# Design review: a minibinder for phage baseplate assembly protein W

Target, phage baseplate assembly protein W from Pseudomonadota: MNNPADSDFLGQGWAFPVTASGGKVQLAAGADDIQQALLIILQTAPGERVMLPAFGCRINELVFAAGNATAVSLAQLYVKQALDRWEPRIQTLQVNVTITPQQPNCLQIAVDYLIRDRNQPANLVFPFYLK

Starting minibinder, 65 residues: QLNLALDALILVHAVQVARYSGEDVEELYARQGSERQLRLIREAARRPFGSFEEMRRFAEEFARQ

This is the structural model for those sequences.
């Protein structure tokens, strides 16, 4: 019996495929550690961790929102706030959230950031699925 | 039930973030934790970790104590 859902099982709502660009940047060890930290921050809701109730990202508050301009704006704000607070090794340059007509229940979230210590640009793209 | 190893990993990461920012780790988290959690914070604050896997192993070992 196959469990096809190891990665797909985590694709509900807040699970992320990781897409990194910038070529050789993705292979740097520091970038790998930073990407993992970003995913943990974005996948954690505030209040979920009792000993660190402020840790995480408020984007899960949007899971029942309509896929409209307000949800797009809030997702951009919540992602930027979370990364600015919990990942000081980067400068968040831009968070761009879009909805395509083909997937109206999916916020496509692209984060452009600069790794400060190496002055190195990078990005992270992931979907957030609305109910 | 809560994933104790994941909770520990997130706390270890938060400590490394505070160290990177030059913040006082104990001041930031002292009001939030048990003696066990404060011990984890202090141990994580005393050393760097060379990789995410190293932090994960440390957190998993701590969670089993």
């Amino acid at each position: 019996m196959n469990n096809p859902a190891d990665s797909d099982f985590l694709g509900q709502g807040w699970a992320f495929p990781v897409t990194a660009s910038g070529g050789k940047v993705q292979l740097a060890a520091g970038a790998d550690d930073i990407q993992q930290a970003l995913l943990i921050i974005l996948q954690t809701a505030p209040g979920e961790r009792v000993m660190l109730p402020a840790f995480g990202c408020r984007i899960n508050e949007l899971v029942f929102a309509a896929g409209n301009a307000t949800a797009v704006s809030l997702a951009q704000l919540y992602v930027k706030q979370a990364l600015d607070r919990w990942e000081p090794r980067i400068q968040t340059l831009q968070v761009n959230v879009t909805i395509t007509p083909q997937q109206p229940n999916c916020l496509q979230i692209a984060v452009d950031y600069l790794i400060r210590d190496r002055n190195q640009p990078a990005n992270l793209v992931f979907p957030f699925y609305l109910k | 039930q809560l994933n104790l190893a994941l909770d520990a990993l997130i706390l270890v990461h938060a400590v490394q973030v505070a160290r990177y920012s030059g913040e006082d780790v104990e001041e930031l988290y002292a009001r939030q934790g048990s003696e066990r959690q404060l011990r984890l914070i202090r141990e994580a604050a005393r050393r760097p970790f060379g990789s995410f896997e190293e932090m994960r192993r440390f957190a998993e070992e701590f969670a089993r104590q």

The target site combines helical residues, including Ala37, Ile40, Ile41 and Trp86, with a loop carrying Arg49, Met51, Leu52 and Phe55 and another carrying Pro88 and Arg89. The binder's first helix runs across it, from Asp7, paired with target Arg49, to Tyr20, against target Pro88 and Arg89. From the fourth helix, binder Phe52 meets target Asp33, Gln36 and Ile40. All structures and outcomes here are computed predictions, untested by experiment.

## The first helix and the target's Pro88 loop

With binder Leu11 to Val, His13 to Val and Tyr20 to Asp, the first variant is predicted to bind far less tightly than the starting design, which remains the current lead. No reliable pose emerges. Leu11 normally rests on target Leu52, His13 grazes the surface around target Trp86, and Tyr20 covers target Pro88 and Arg89, so smaller side chains may leave gaps along the helix.

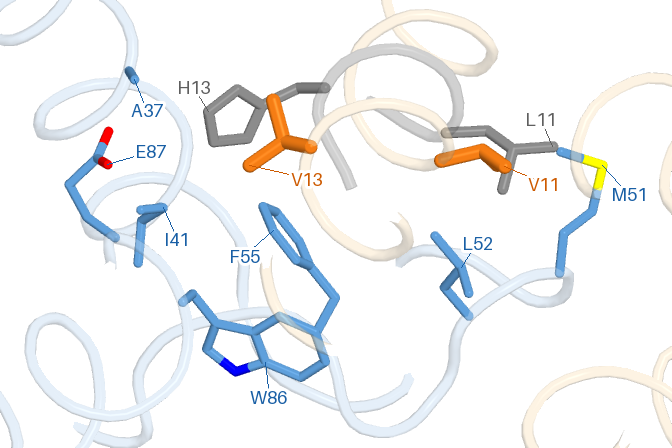
Binder His13 to Val and Leu11 to Val near target Leu52, Phe55 and Trp86, with old side chains gray, new ones orange and target residues blue. In every panel, a dashed line is a polar contact in that particular model; the discussion ignores those that don't recur across predictions.

The binder bearing Asn3 to Asp, Gln16 to Phe and Leu38 to Lys is modelled to engage the target far more tightly. Of these positions only 16 gains a contact, with Phe lying against target Arg89. Aromatic rings suit arginine's flat guanidinium group, though this replacement is not tested alone. The pose also shifts: binder Asp7 and Ile10 reach target Met51 and binder Gln32 hydrogen bonds to its backbone, while binder Leu11 leaves target Leu52 and binder Gln37 loosens from Met51. This variant becomes the current lead.

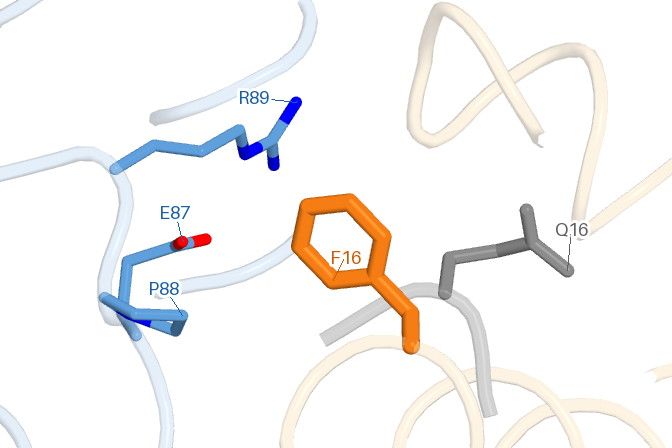
Binder Gln16 to Phe beside target Glu87, Pro88 and Arg89.

Introducing Phe16 to Tyr, Ser21 to Tyr and Ser51 to Tyr into the binder lowers predicted binding, so the lead stands. Tyr16 meets target Pro88 as well as Arg89, but the other tyrosines find little or nothing to hold. The binder shifts toward target Ile40 and Leu52, while its Asp7 and Ile10 lose target Met51 and its Tyr20 loses Arg89, apparently a poor exchange.

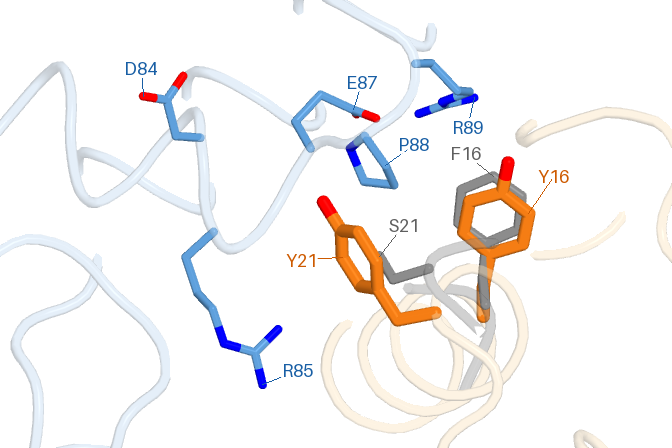
Binder Phe16 to Tyr and Ser21 to Tyr near target Arg85, Pro88 and Arg89.

Under binder Val17 to Ala, Tyr20 to Arg and Arg56 to Glu, computed affinity moves sharply downward, and the binder has no dependable placement. Ala would remove part of the side chain lying on target Trp86 and Pro88, while Arg20 would bring positive charge near target Arg89. Binder Arg56 has no lasting contact to lose.

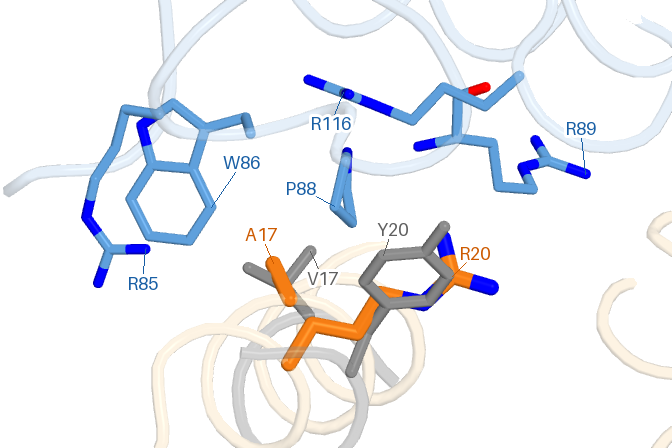
Binder Tyr20 to Arg and Val17 to Ala, overlaid on the lead's pose near target Trp86, Pro88 and Arg89.

Following Ile10 to Ala, Tyr20 to Asn and Ser21 to Gly, the binder is expected to bind far less tightly. Its pose is uncertain. Trimming Ile10 probably costs packing against target Arg49, Met51 and Phe55, Asn20 offers no ring for target Pro88, and glycine may loosen the helix.

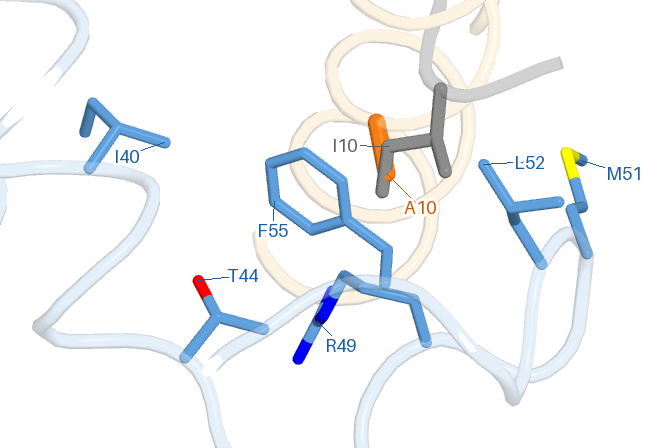
Binder Ile10 to Ala among target Arg49, Met51 and Phe55.

## The binder's loops and the interface rim

The binder bearing Glu23 to Arg, Arg31 to Ile and Gln32 to Arg is predicted to engage the target less tightly than the current lead. Binder Ile31 and Gln37 gain packing against target Met51, but Arg32 gives up the hydrogen bond to its backbone, and Arg23 finds no steady partner. The added packing may not repay the lost bond.

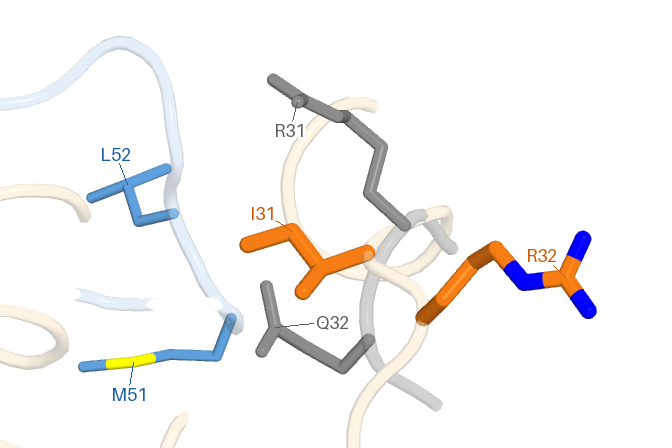
Binder Arg31 to Ile and Gln32 to Arg near target Met51 and Leu52, with the lead overlaid on the variant's pose.

Introducing binder Phe16 to Tyr, Glu23 to Gly and Glu53 to Asp greatly lowers modelled binding and leaves no credible pose. The lead's contacts do not explain so large a loss: Tyr keeps a ring for target Arg89, Glu23 only brushes target Arg85, and Glu53 meets target Asp33 through a backbone hydrogen bond.

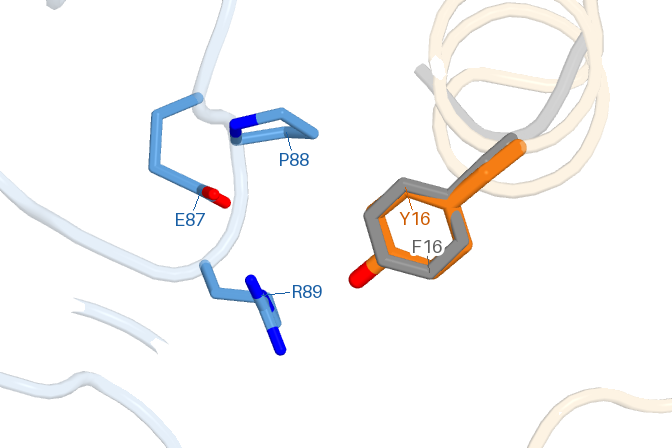
Binder Phe16 to Tyr beside target Glu87, Pro88 and Arg89.

## The target surface around Ile40 and Phe55

Under binder Ile10 to Phe, Val17 to Tyr and Phe52 to Ile, predicted affinity falls steeply. With no settled pose, the cause is conjecture. Rings at 10 and 17 may crowd target Phe55 and Trp86, while Ile52 may cover less of target Gln36, Ala37 and Ile40.

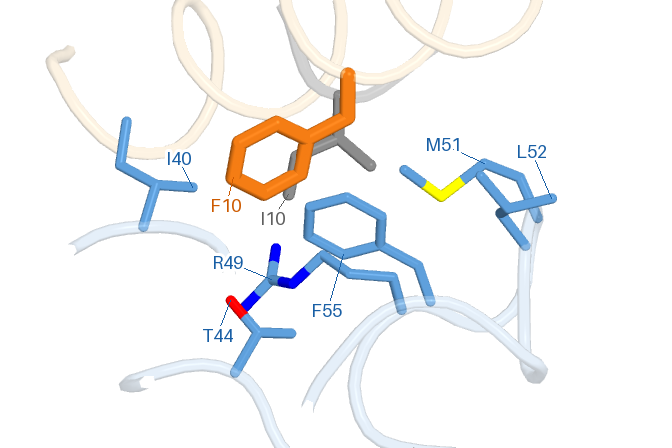
Binder Ile10 to Phe, overlaid on the lead's pose near target Arg49, Met51 and Phe55.

Following Ile10 to Lys, Phe16 to Lys and Phe52 to Asn, the binder is expected to bind far more weakly, with no clear docking position. Lysines would put charge beside nonpolar target Phe55 and like-charged target Arg89, and polar Asn is an unlikely partner for target Ala37 and Ile40.

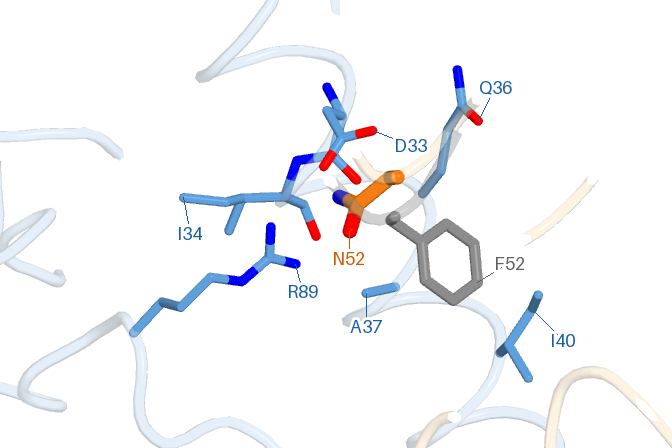
Binder Phe52 to Asn, overlaid on the lead's pose near target Gln36, Ala37 and Ile40.

The binder bearing Ile10 to Ala, Tyr20 to Asn and Phe52 to Leu is computed to hold the target far less tightly, and cannot be placed reliably. Leu keeps position 52 nonpolar, but every replacement shrinks a contacting side chain, probably thinning the packing at target Phe55, Pro88 and Ile40 together.

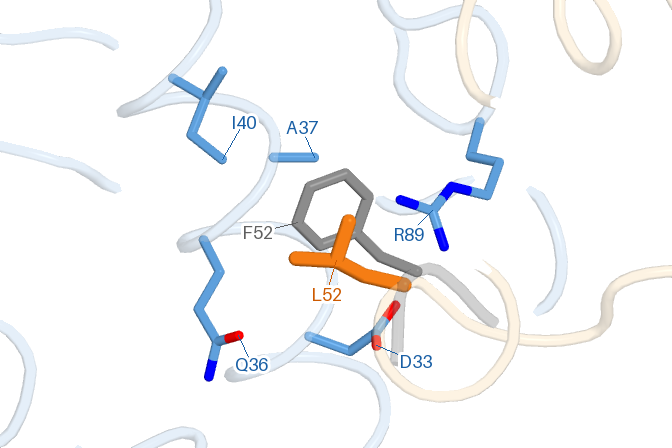
Binder Phe52 to Leu, overlaid on the lead's pose near target Gln36, Ala37 and Ile40.

Introducing binder Ile10 to Ala, Gln32 to Glu and Phe52 to Pro sharply lowers predicted binding, leaving the pose unresolved. Beyond the smaller side chain at 10, Glu cannot donate Gln's hydrogen bond to target Met51. Proline lacks both an aromatic ring and a backbone NH, which may also cost the bond to target Asp33.

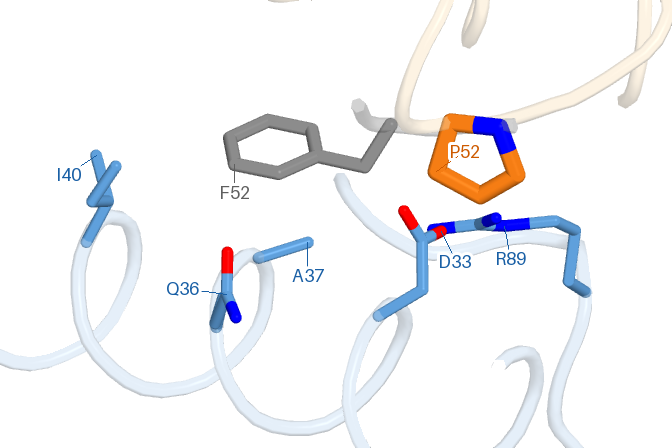
Binder Phe52 to Pro, overlaid on the lead's pose near target Asp33, Gln36 and Ile40.

Under binder Leu2 to Asp, Ile10 to Met and Phe52 to Trp, modelled affinity drops a long way, again without a trustworthy pose. Leu2 has no regular target partner, and the other positions stay hydrophobic. This suggests that shape matters against target Phe55 and Ile40, although Asp2 could also affect the binder's fold.

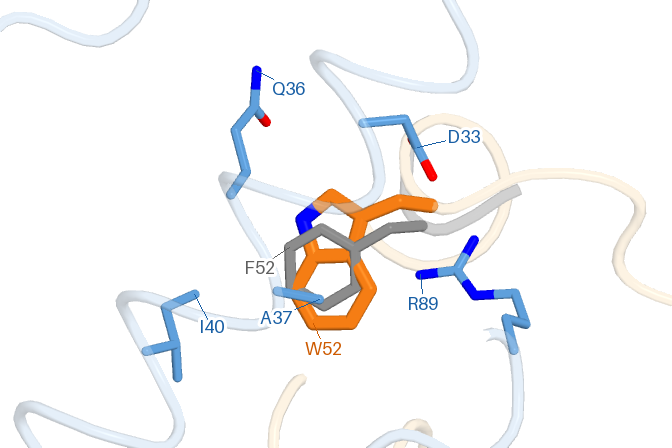
Binder Phe52 to Trp, overlaid on the lead's pose near target Gln36, Ala37 and Ile40.

## The binder's first and second helices

Following Phe16 to Val, Glu23 to Asp and Arg31 to Val, the binder is predicted to bind far less tightly, with no firm pose. Glu23 and Arg31 only skim target Arg85 and Pro53, so losing the ring against target Arg89 is the likelier contact penalty. Valine also favors helices less than the residues it replaces.

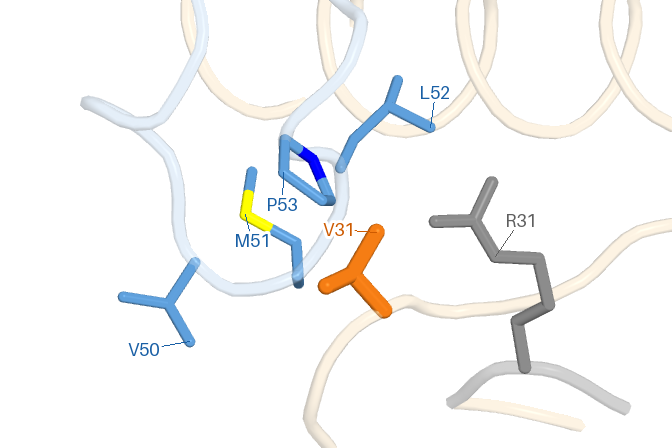
Binder Arg31 to Val, overlaid on the lead's pose near target Met51, Leu52 and Pro53.

The binder bearing Leu6 to Trp, Ile10 to Leu and Leu11 to Met is expected to engage the target far more weakly, and its placement is doubtful. In the lead, Ile10 and Leu11 lie against target Met51, while Leu6 makes no consistent contact. Reshaping that fit or adding bulky Trp nearby may disrupt it.

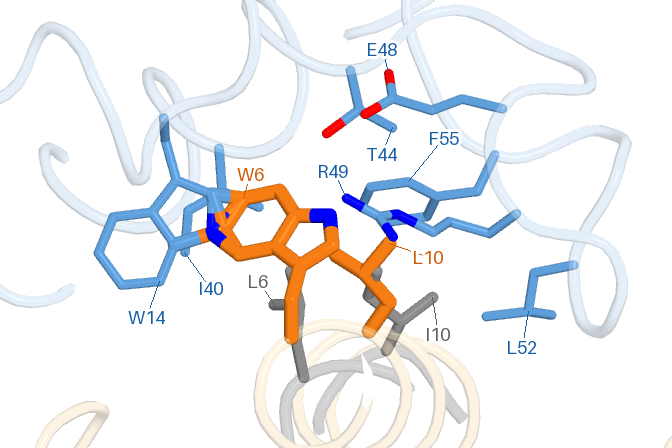
Binder Ile10 to Leu and Leu6 to Trp near target Ile40, Arg49 and Phe55.

Introducing binder His13 to Phe, Glu27 to Pro and Arg31 to Gln raises predicted binding, and all three carry forward in the new current lead. His13 hydrogen bonds to the backbone of target Trp86, whereas Phe13 nestles among target Ala37, Ile41, Phe55 and Trp86. Filling this nonpolar pocket plausibly outweighs the lost bond. Binder Pro27 and Gln31 make no steady contact, but may contribute indirectly.

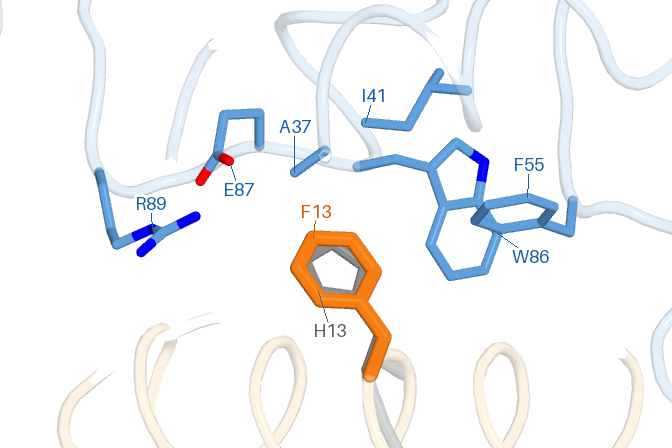
Binder His13 to Phe among target Ala37, Ile41, Phe55 and Trp86.

## The target's Arg49 and Met51 loop

Under binder Asp7 to Ser, Leu28 to Ala and Ser51 to Met, computed affinity falls far below that of the current lead, with no convincing pose. Neutral Ser cannot keep Asp7's salt bridge to target Arg49. That seems the likeliest cause, since Leu28 and Ser51 make only glancing contact with target Leu52 and Asp33.

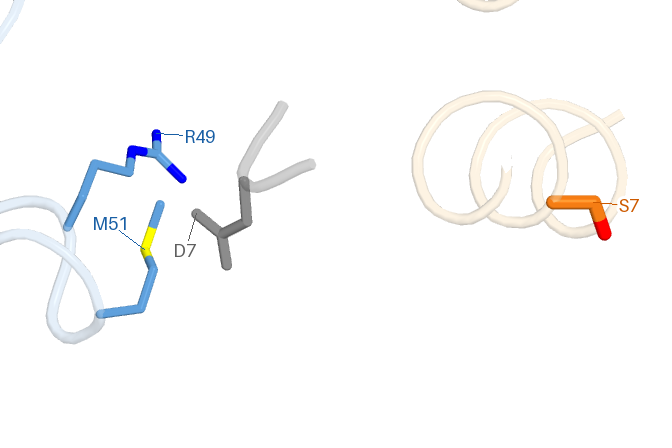
Binder Asp7 to Ser, overlaid on the lead's pose near target Arg49 and Met51.

Following Tyr20 to Arg, Gln32 to Pro and Gln37 to Met, the binder is predicted to bind far less tightly. Arg20 keeps target Arg89 and forms a salt bridge with target Asp117, Met37 meets target Met51, and a shifted pose reaches target Val25 and Leu27. These gains apparently cannot offset the losses: position 20 leaves target Pro88, and Met51 loses the hydrogen bond from position 32 and packing from binder Asp7 and Ile10.

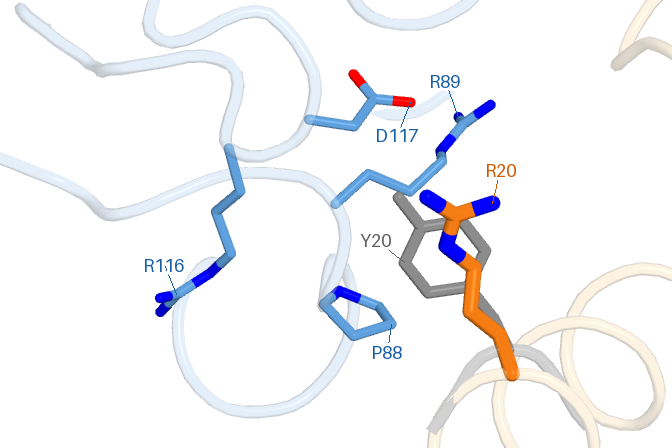
Binder Tyr20 to Arg near target Pro88, Arg89 and Asp117.

The binder bearing Asp7 to Pro, Ala14 to Glu and Glu23 to Asp is modelled to engage the target far less tightly, without a definite pose. Proline removes the charge paired with target Arg49 and may distort the first helix, while Glu14 would bring charge near nonpolar target Leu52 and Trp86.

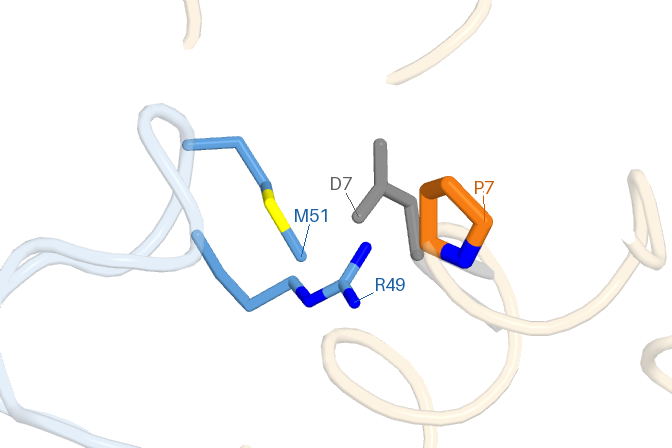
Binder Asp7 to Pro, overlaid on the lead's pose near target Arg49 and Met51.

Introducing binder Leu11 to Gln, Gln32 to Glu and Ser51 to Thr lowers expected binding. Gln11 moves from target Met51 to Leu52, which binder Ala14 also reaches, and binder Tyr29 meets both. Thr51 changes little. Glu32 loses the hydrogen bond to Met51, and binder Asp7 and Ile10 lose their packing there, which may account for the decline.

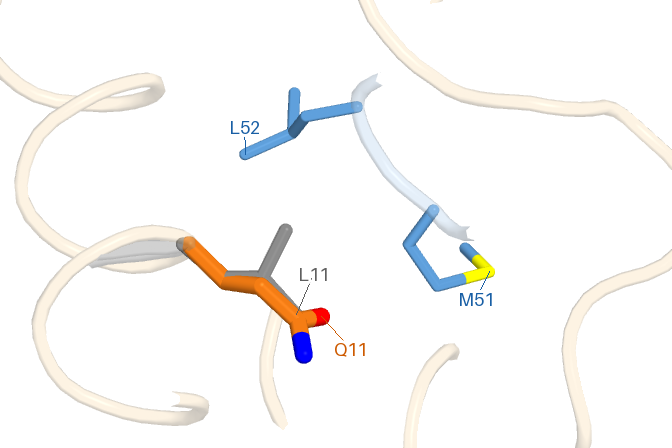
Binder Leu11 to Gln near target Met51 and Leu52, with the lead overlaid on the variant's pose.

## The whole interface

The best design carries Asn3 to Asp, His13 to Phe, Gln16 to Phe, Glu27 to Pro, Arg31 to Gln and Leu38 to Lys. It is predicted to bind far more tightly than the starting design, with a confidently modelled interface.

Its sequence: QLDLALDALILVFAVFVARYSGEDVEPLYAQQGSERQKRLIREAARRPFGSFEEMRRFAEEFARQ

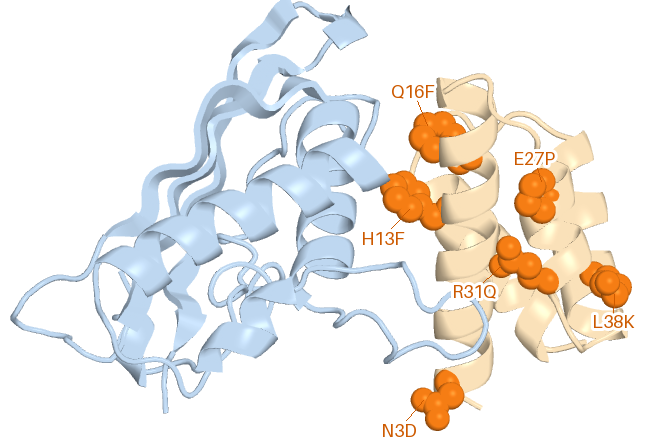
The final complex, with the target pale blue, the binder pale orange and side chains that differ from the start as orange spheres.

The predictions favor a first helix with a closely fitted nonpolar face: binder Ile10 and Leu11 on the target's Met51 loop, Phe13 in the pocket by target Phe55 and Trp86, Val17 on target Trp86 and Pro88, and the rings of Phe16 and Tyr20 against target Arg89. They also favor an acidic binder Asp7 paired with target Arg49, with binder Leu6 alongside, and a hydrogen bond donor, binder Gln32, at the backbone of target Met51. On the fourth helix, binder Phe52 covers target Gln36, Ala37 and Ile40, and joins binder Glu53 in backbone hydrogen bonds to target Asp33.

Because replacements come in groups, each preference is an inference. The predictions argue against resizing or reshaping binder positions 10, 17 and 52, removing the rings at 16 and 20, or losing the charge at 7. They also disfavor giving up the hold of binder Asp7, Ile10 and Gln32 on target Met51, even when other contacts form in its place.